# Side-chain edits at the interface of a nanobody and an ACT domain-containing protein

The modelled binding surface on the target, an ACT domain-containing protein from Candidatus Micrarchaeota, spanned several strands, a helix end and the following loop. Exposed backbone and hydrophobic side chains lay there among charged residues. All structures and binding outcomes below were computed, not measured.

Target sequence: MKELLVLAKDRIGLLADLSYALGQENVNIESISADTMGDKAVIHLVVSDEKKGKEILERRGFIVLSSDAMVVKVIDRPGELAKVARTLSDAKVNIKNVQLVTKERNIALYLFRVDNVKKASSLLKGYM

Starting nanobody: EVQLVESGGGLVQAGGSLRLSCVASGIDFDEDSLAWYRQPPGNERDWVATIFEDLTNYADSVKGRFTVSRDNAKNTLYLQMNSLEPEDTATYYCWDQDDQIWGQGTLVTVSS

Computed backbone of the complex, before any changes:
């Protein structure tokens, strides 16, 4: 089984809509979790068919992040992003792209695209 | 009254370009997930593209040819369509996912 990450505006009925879309085409959800920051939600889905699930959700207008992407929460002050980047580089994980998604209070939400998502996710568990 | 109004449709020859606009009134597009759909004659409505923040997704059939964008100051969603093919002939609809509101559609006809 593989994981899908969905970035969406947090709203009433969001999880129900995701579940309905996948169920309509017989894709089972093995696990689902939501992490919210302000009015944004990152939905982590483990599904029975990752490729089909991604296509279904995209057709319903959802933003499904690429398989080399991960979401990282960083304290919004000088040097904090550099600490995350150094952690990855010290472990020989190549950073392909970093994009600021949103800021809320003192936290910034970044989208990282990397060459080894499993390793990056393990190294950055405290940031996710 | 909440409305999404598409414009920019018309007749264009294959290989041509067209830019569609969708203007919202009564709601604010800012921070919403917005999408374009199209309904070919006699067929189901198909997803074309989505934009949320600066992130975009495209249907495989339009990737590389179409670009979705928005101008929050004008409360407007755009679809730039290049290298148009007869198979792109459809009524194009704007959709605001967060408010669950559809536009009325604008017809695009691509002649060979």

Numbering is sequential along each chain, not by an antibody scheme. Each candidate was made from, and compared with, the running best, initially the starting nanobody.

## The strands and the Gly61 loop

Aspartate 54 to arginine, in CDR2, was annotated as affinity-neutral in the prediction. The aspartate had grazed target Gln99, whereas arginine lay against Leu100. Binder Glu53 gained contacts with target Val101 and Thr102, but binder Asn57 lost Ile63 and Val64, perhaps offsetting the gain. The edit was not kept.

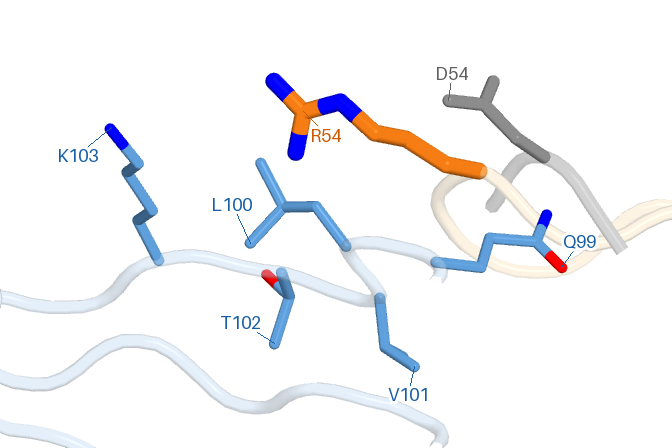
Aspartate 54 to arginine near target Gln99, Leu100 and Val101, with the old side chain gray, the new one orange and target residues blue. These views use one predicted model apiece and draw its polar contacts as dashes; a bond that most other predictions lack is treated as absent in the text.

With serine 33 to tyrosine and glutamine 97 to tyrosine, the binder was predicted to bind far less strongly. It could not be placed reliably. Binder Ser33 had brushed target Gly61, and Gln97 had hydrogen-bonded to the backbone of Arg60 and Gly61, so the rings may have crowded this loop.

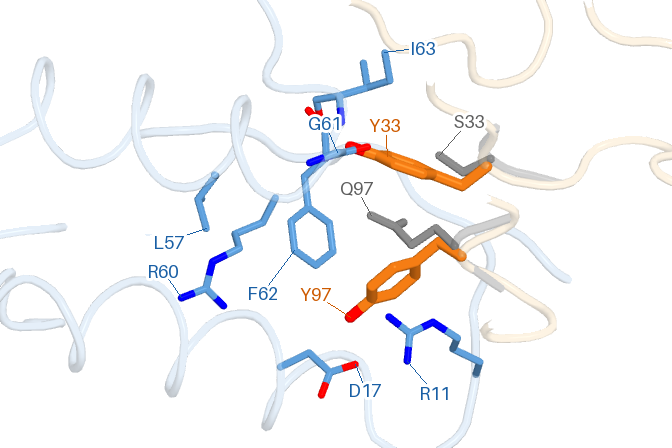
Serine 33 and glutamine 97 to tyrosine, laid onto the earlier pose near target Arg60, Gly61 and Phe62.

The candidate carrying aspartate 32 to glycine and phenylalanine 52 to valine was expected to bind much less readily. Its position was uncertain. Binder Asp32 had formed a salt bridge with target Lys9, while Phe52 had covered Leu7, Ala8, Lys9, Lys40 and Ile63, a patch valine was probably too small to fill.

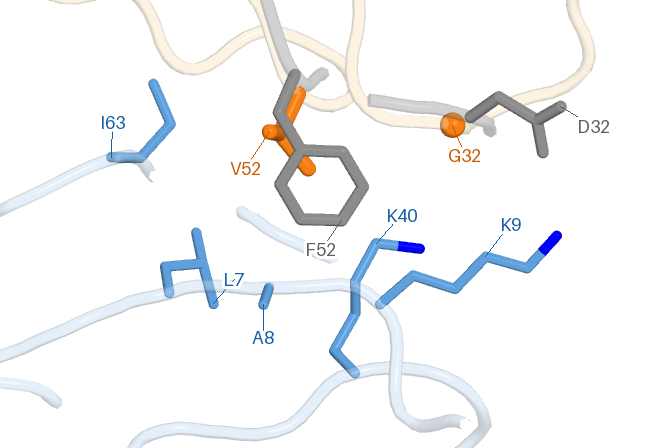
Aspartate 32 to glycine and phenylalanine 52 to valine near target Leu7, Lys9 and Lys40.

Asparagine 57 to glycine was classed as neutral for predicted affinity. The asparagine had touched target Glu58 and Ile63 and hydrogen-bonded to the Val64 backbone; glycine only skimmed Ile63. Binder Asp98 also lost its salt bridge to target Arg11. These contacts seemed dispensable, but the running best stood.

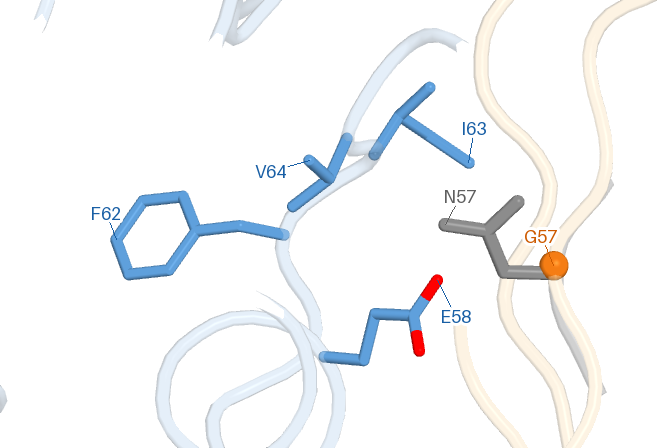
Asparagine 57 to glycine near target Glu58, Ile63 and Val64.

Edited by phenylalanine 52 to glutamate and glutamine 97 to tyrosine, the binder was computed to bind far more weakly. No dependable pose emerged. Despite the nearby target lysines, glutamate may have suited the hydrophobic Leu7 and Ile63 poorly, although Tyr97 could also have been responsible.

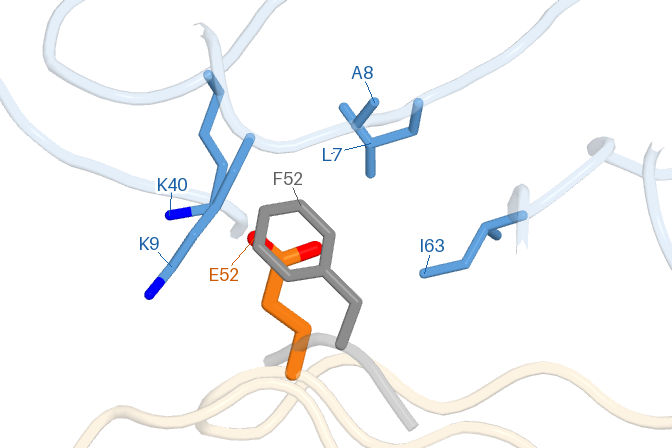
Phenylalanine 52 to glutamate near target Leu7, Lys9, Lys40 and Ile63.

## The charged rim and the loop backbone

After glutamate 31 to aspartate and asparagine 57 to aspartate, the model had the binder binding about as before. Binder Asp31 gained salt bridges to target Lys9 and Lys40 while staying close to Asp39. Binder Asp57 gave up the asparagine's contacts and sat near the like-charged target Glu58. Attraction and repulsion may have cancelled, and neither edit was retained.

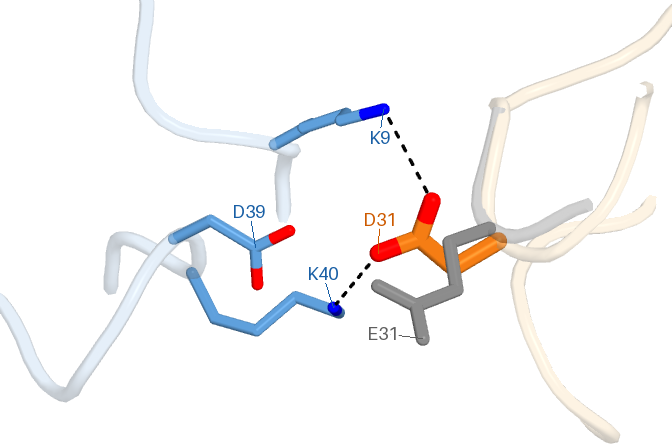
Glutamate 31 to aspartate near target Lys9, Asp39 and Lys40.

Threonine 50 to phenylalanine with glutamine 100 to tyrosine was annotated as sharply reducing predicted affinity. The binding geometry was unresolved. Binder Gln100 had scarcely reached target Arg11, but Thr50 had nestled against Gly61 and Ile63, hydrogen-bonding to the Gly61 backbone. A phenyl ring could not supply that bond and may not have fitted.

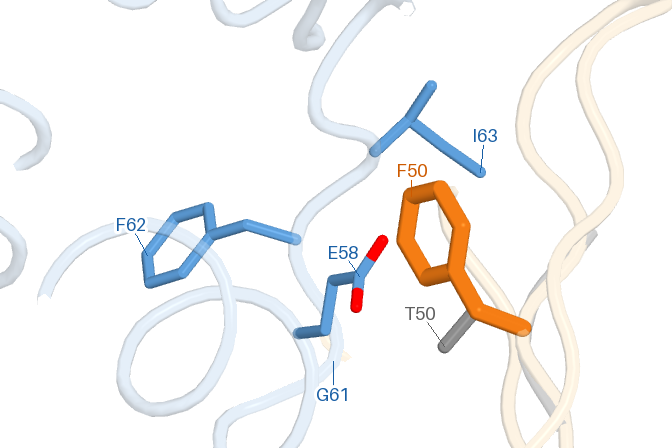
Threonine 50 to phenylalanine, laid onto the earlier pose near target Gly61 and Ile63.

Given asparagine 57 to isoleucine and glutamine 97 to methionine, the binder was expected to bind about as strongly. Binder Ile57 still touched target Glu58 and Ile63, and Met97 rested on Gly61 and Phe62. Nonpolar contact apparently compensated for the lost hydrogen bonds to the target backbone. The running best was unchanged.

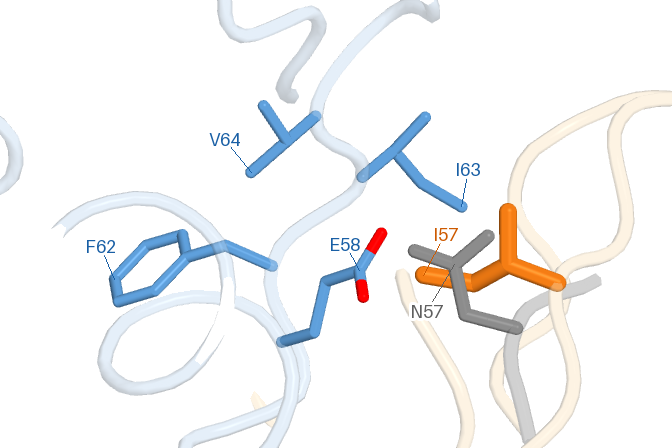
Asparagine 57 to isoleucine near target Glu58 and Ile63.

Aspartate 32 to alanine left predicted binding essentially as before. Alanine made no steady contact, so the salt bridge to target Lys9 disappeared, as did that between binder Asp98 and target Arg11. This tolerance suggested that Val52 had been the costlier partner of Gly32 earlier, though glycine and alanine are not equivalent. The edit was not adopted.

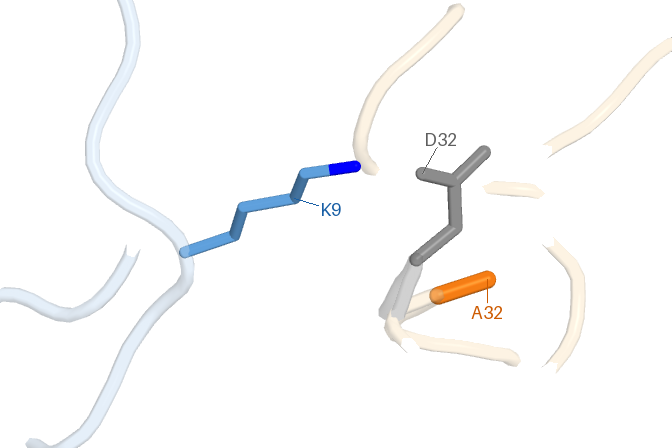
Aspartate 32 to alanine beside target Lys9.

The annotation for serine 33 to leucine with asparagine 57 to aspartate was a large drop in predicted affinity. The model found no trustworthy placement. Because Asp57 had been tolerated in another pairing, crowding of target Gly61 by binder Leu33 was the likelier, though unproven, cause.

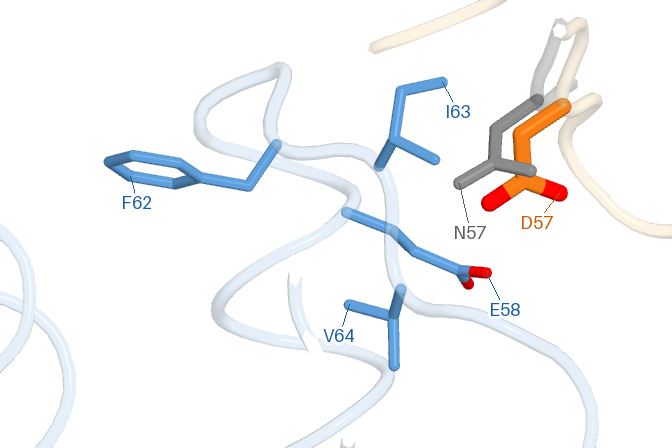
Asparagine 57 to aspartate near target Glu58, Ile63 and Val64.

Edited by aspartate 32 to tyrosine and threonine 50 to tryptophan, the binder was predicted to bind much less strongly. Binder Tyr32 touched target Lys9 without a salt bridge, and Trp50 reached Ile63 and Leu65 but lost the Gly61 hydrogen bond. Binder Phe52 parted from Lys9, and Leu55 and Asn57 from Ile63, suggesting that the added bulk displaced neighbouring residues.

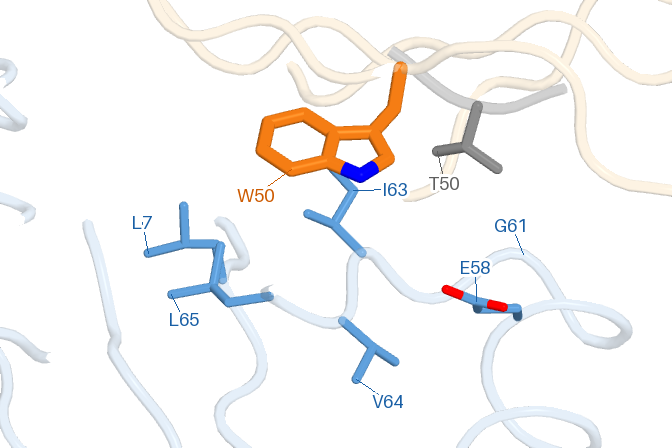
Threonine 50 to tryptophan near target Gly61, Ile63 and Leu65.

## The CDR3 edge and the CDR2 face

With glutamine 100 to lysine, the binder was expected to bind more readily. Where glutamine had only grazed target Arg11, lysine formed a salt bridge with Asp17, which presumably outweighed the nearness of the positive Arg11. Binder Asn57 also gained a hydrogen bond to target Glu58. This candidate became the running best.

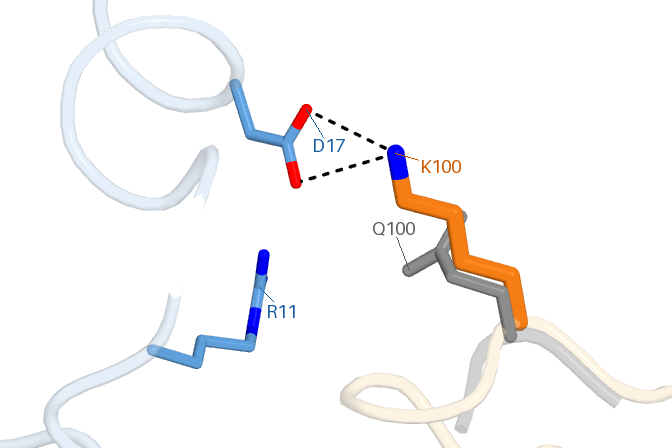
Glutamine 100 to lysine near target Arg11 and Asp17.

Phenylalanine 52 to proline with aspartate 54 to glutamate was marked as strongly affinity-reducing in the prediction. The pose was unreliable. Binder Asp54 had contributed little contact, whereas proline removed the ring covering target Leu7, Ala8, Lys9 and Lys40 and may have distorted CDR2.

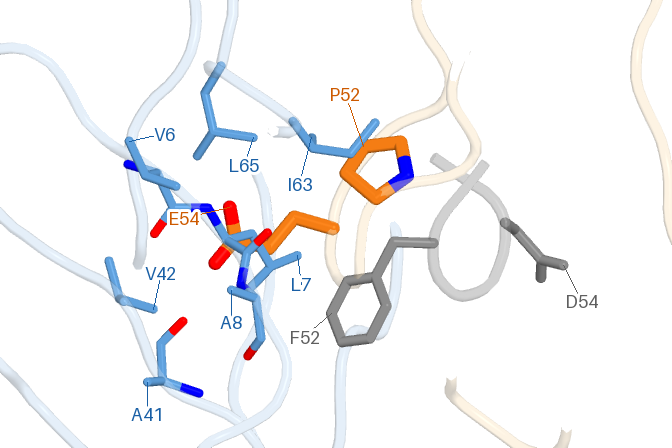
Phenylalanine 52 to proline and aspartate 54 to glutamate, laid onto the earlier pose near target Leu7, Ala8 and Ile63.

On receiving aspartate 54 to arginine and glutamine 97 to leucine, the binder was computed to bind more strongly. Binder Arg54 lay along target Leu100 and hydrogen-bonded through its backbone to Gln99. Binder Leu97 exchanged hydrogen bonds to the loop backbone for nonpolar contact with target Gly61 and Phe62, and Trp47 lost its bond to the target Glu58 backbone. Arg54 alone had been neutral on the starting nanobody, but Leu97 was never tested alone, so the credit could not be divided. Both were carried forward.

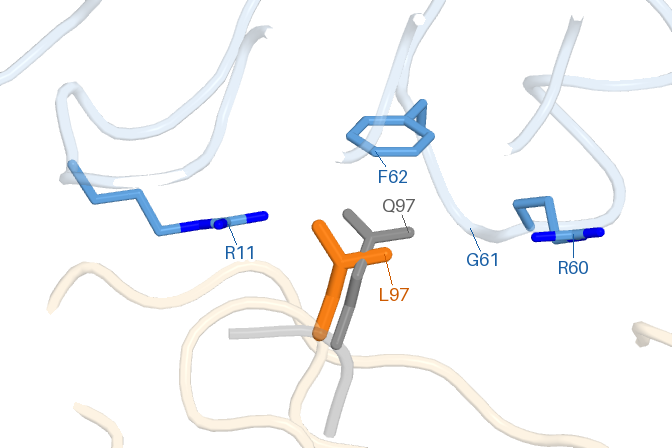
Glutamine 97 to leucine near target Arg60, Gly61 and Phe62.

Threonine 50 to asparagine with arginine 54 to tyrosine left the binder predicted to bind far less readily. Binder Asn50 kept the threonine's contacts and added a hydrogen bond to the target Phe62 backbone. Binder Tyr54 lost the Gln99 bond but touched target Leu100 and Val101. These contacts did not explain so large a decline.

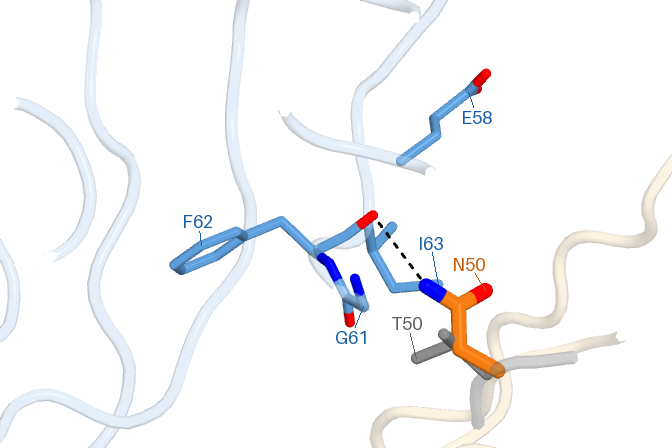
Threonine 50 to asparagine near target Gly61, Phe62 and Ile63.

Glutamate 53 to leucine with leucine 55 to valine was annotated as enhancing predicted affinity. Binder Leu53 stayed against target Lys40, Val101 and Thr102, without the glutamate's salt bridge to Lys40 or hydrogen bond to Thr102. Binder Val55 kept target Leu7, Ile63 and Val101 but left Gln99. Smaller shifts elsewhere included the return of binder Trp47's bond to the Glu58 backbone. The pair may have matched these largely nonpolar strands better, and both edits were kept.

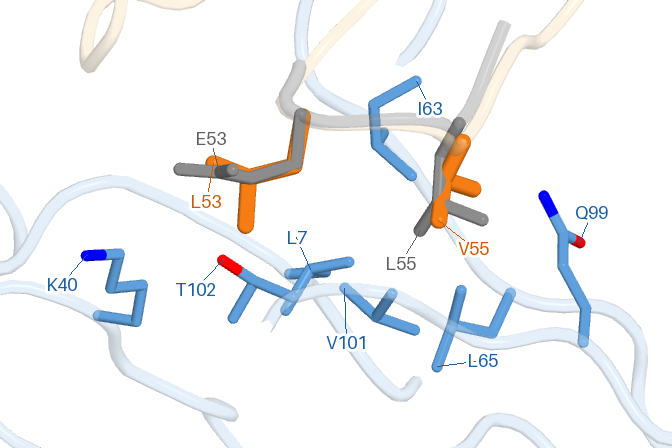
Glutamate 53 to leucine and leucine 55 to valine near target Leu7, Lys40, Ile63 and Val101.

## The assembled interface

That last candidate was the best overall, combining Leu53, Arg54, Val55, Leu97 and Lys100. Its interface was modelled confidently, and its predicted binding was far better than that of the starting nanobody.

Final nanobody: EVQLVESGGGLVQAGGSLRLSCVASGIDFDEDSLAWYRQPPGNERDWVATIFLRVTNYADSVKGRFTVSRDNAKNTLYLQMNSLEPEDTATYYCWDLDDKIWGQGTLVTVSS

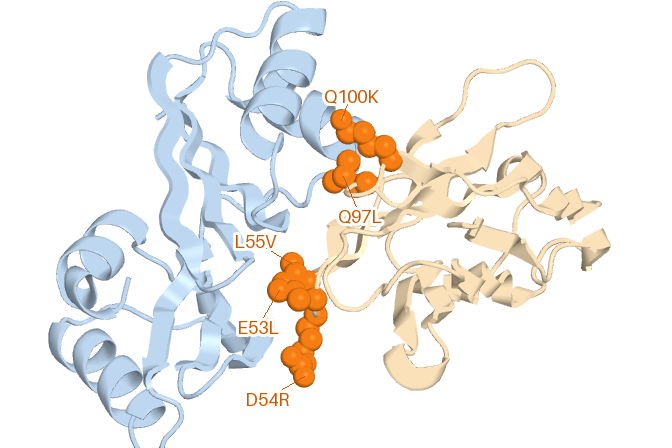
The final complex, with the target pale blue, the binder pale orange and side chains that differ from the start as orange spheres.

The predictions favored a binder that kept Phe52 over target Leu7, Ala8, Lys9 and Lys40, and the compact Thr50 bonded to the Gly61 backbone. Framework Tyr37 and Trp47, never edited, bonded to the target backbone at Glu58, Arg59 and Gly61. Around this core, the favored combination placed aliphatic side chains at binder positions 53 and 55 against target Val101, arginine 54 along Leu100 and leucine 97 on Phe62. Lysine 100, reaching target Asp17, gave the only gain isolated to one edit.

Binder positions 31, 32 and 57 tolerated some substitutions, and extra salt bridges at the rim did not ensure a predicted gain. The changes to avoid were replacing Phe52 or Thr50, enlarging Ser33 and placing tyrosine at 97. Each accompanied large predicted losses, although always alongside a second edit.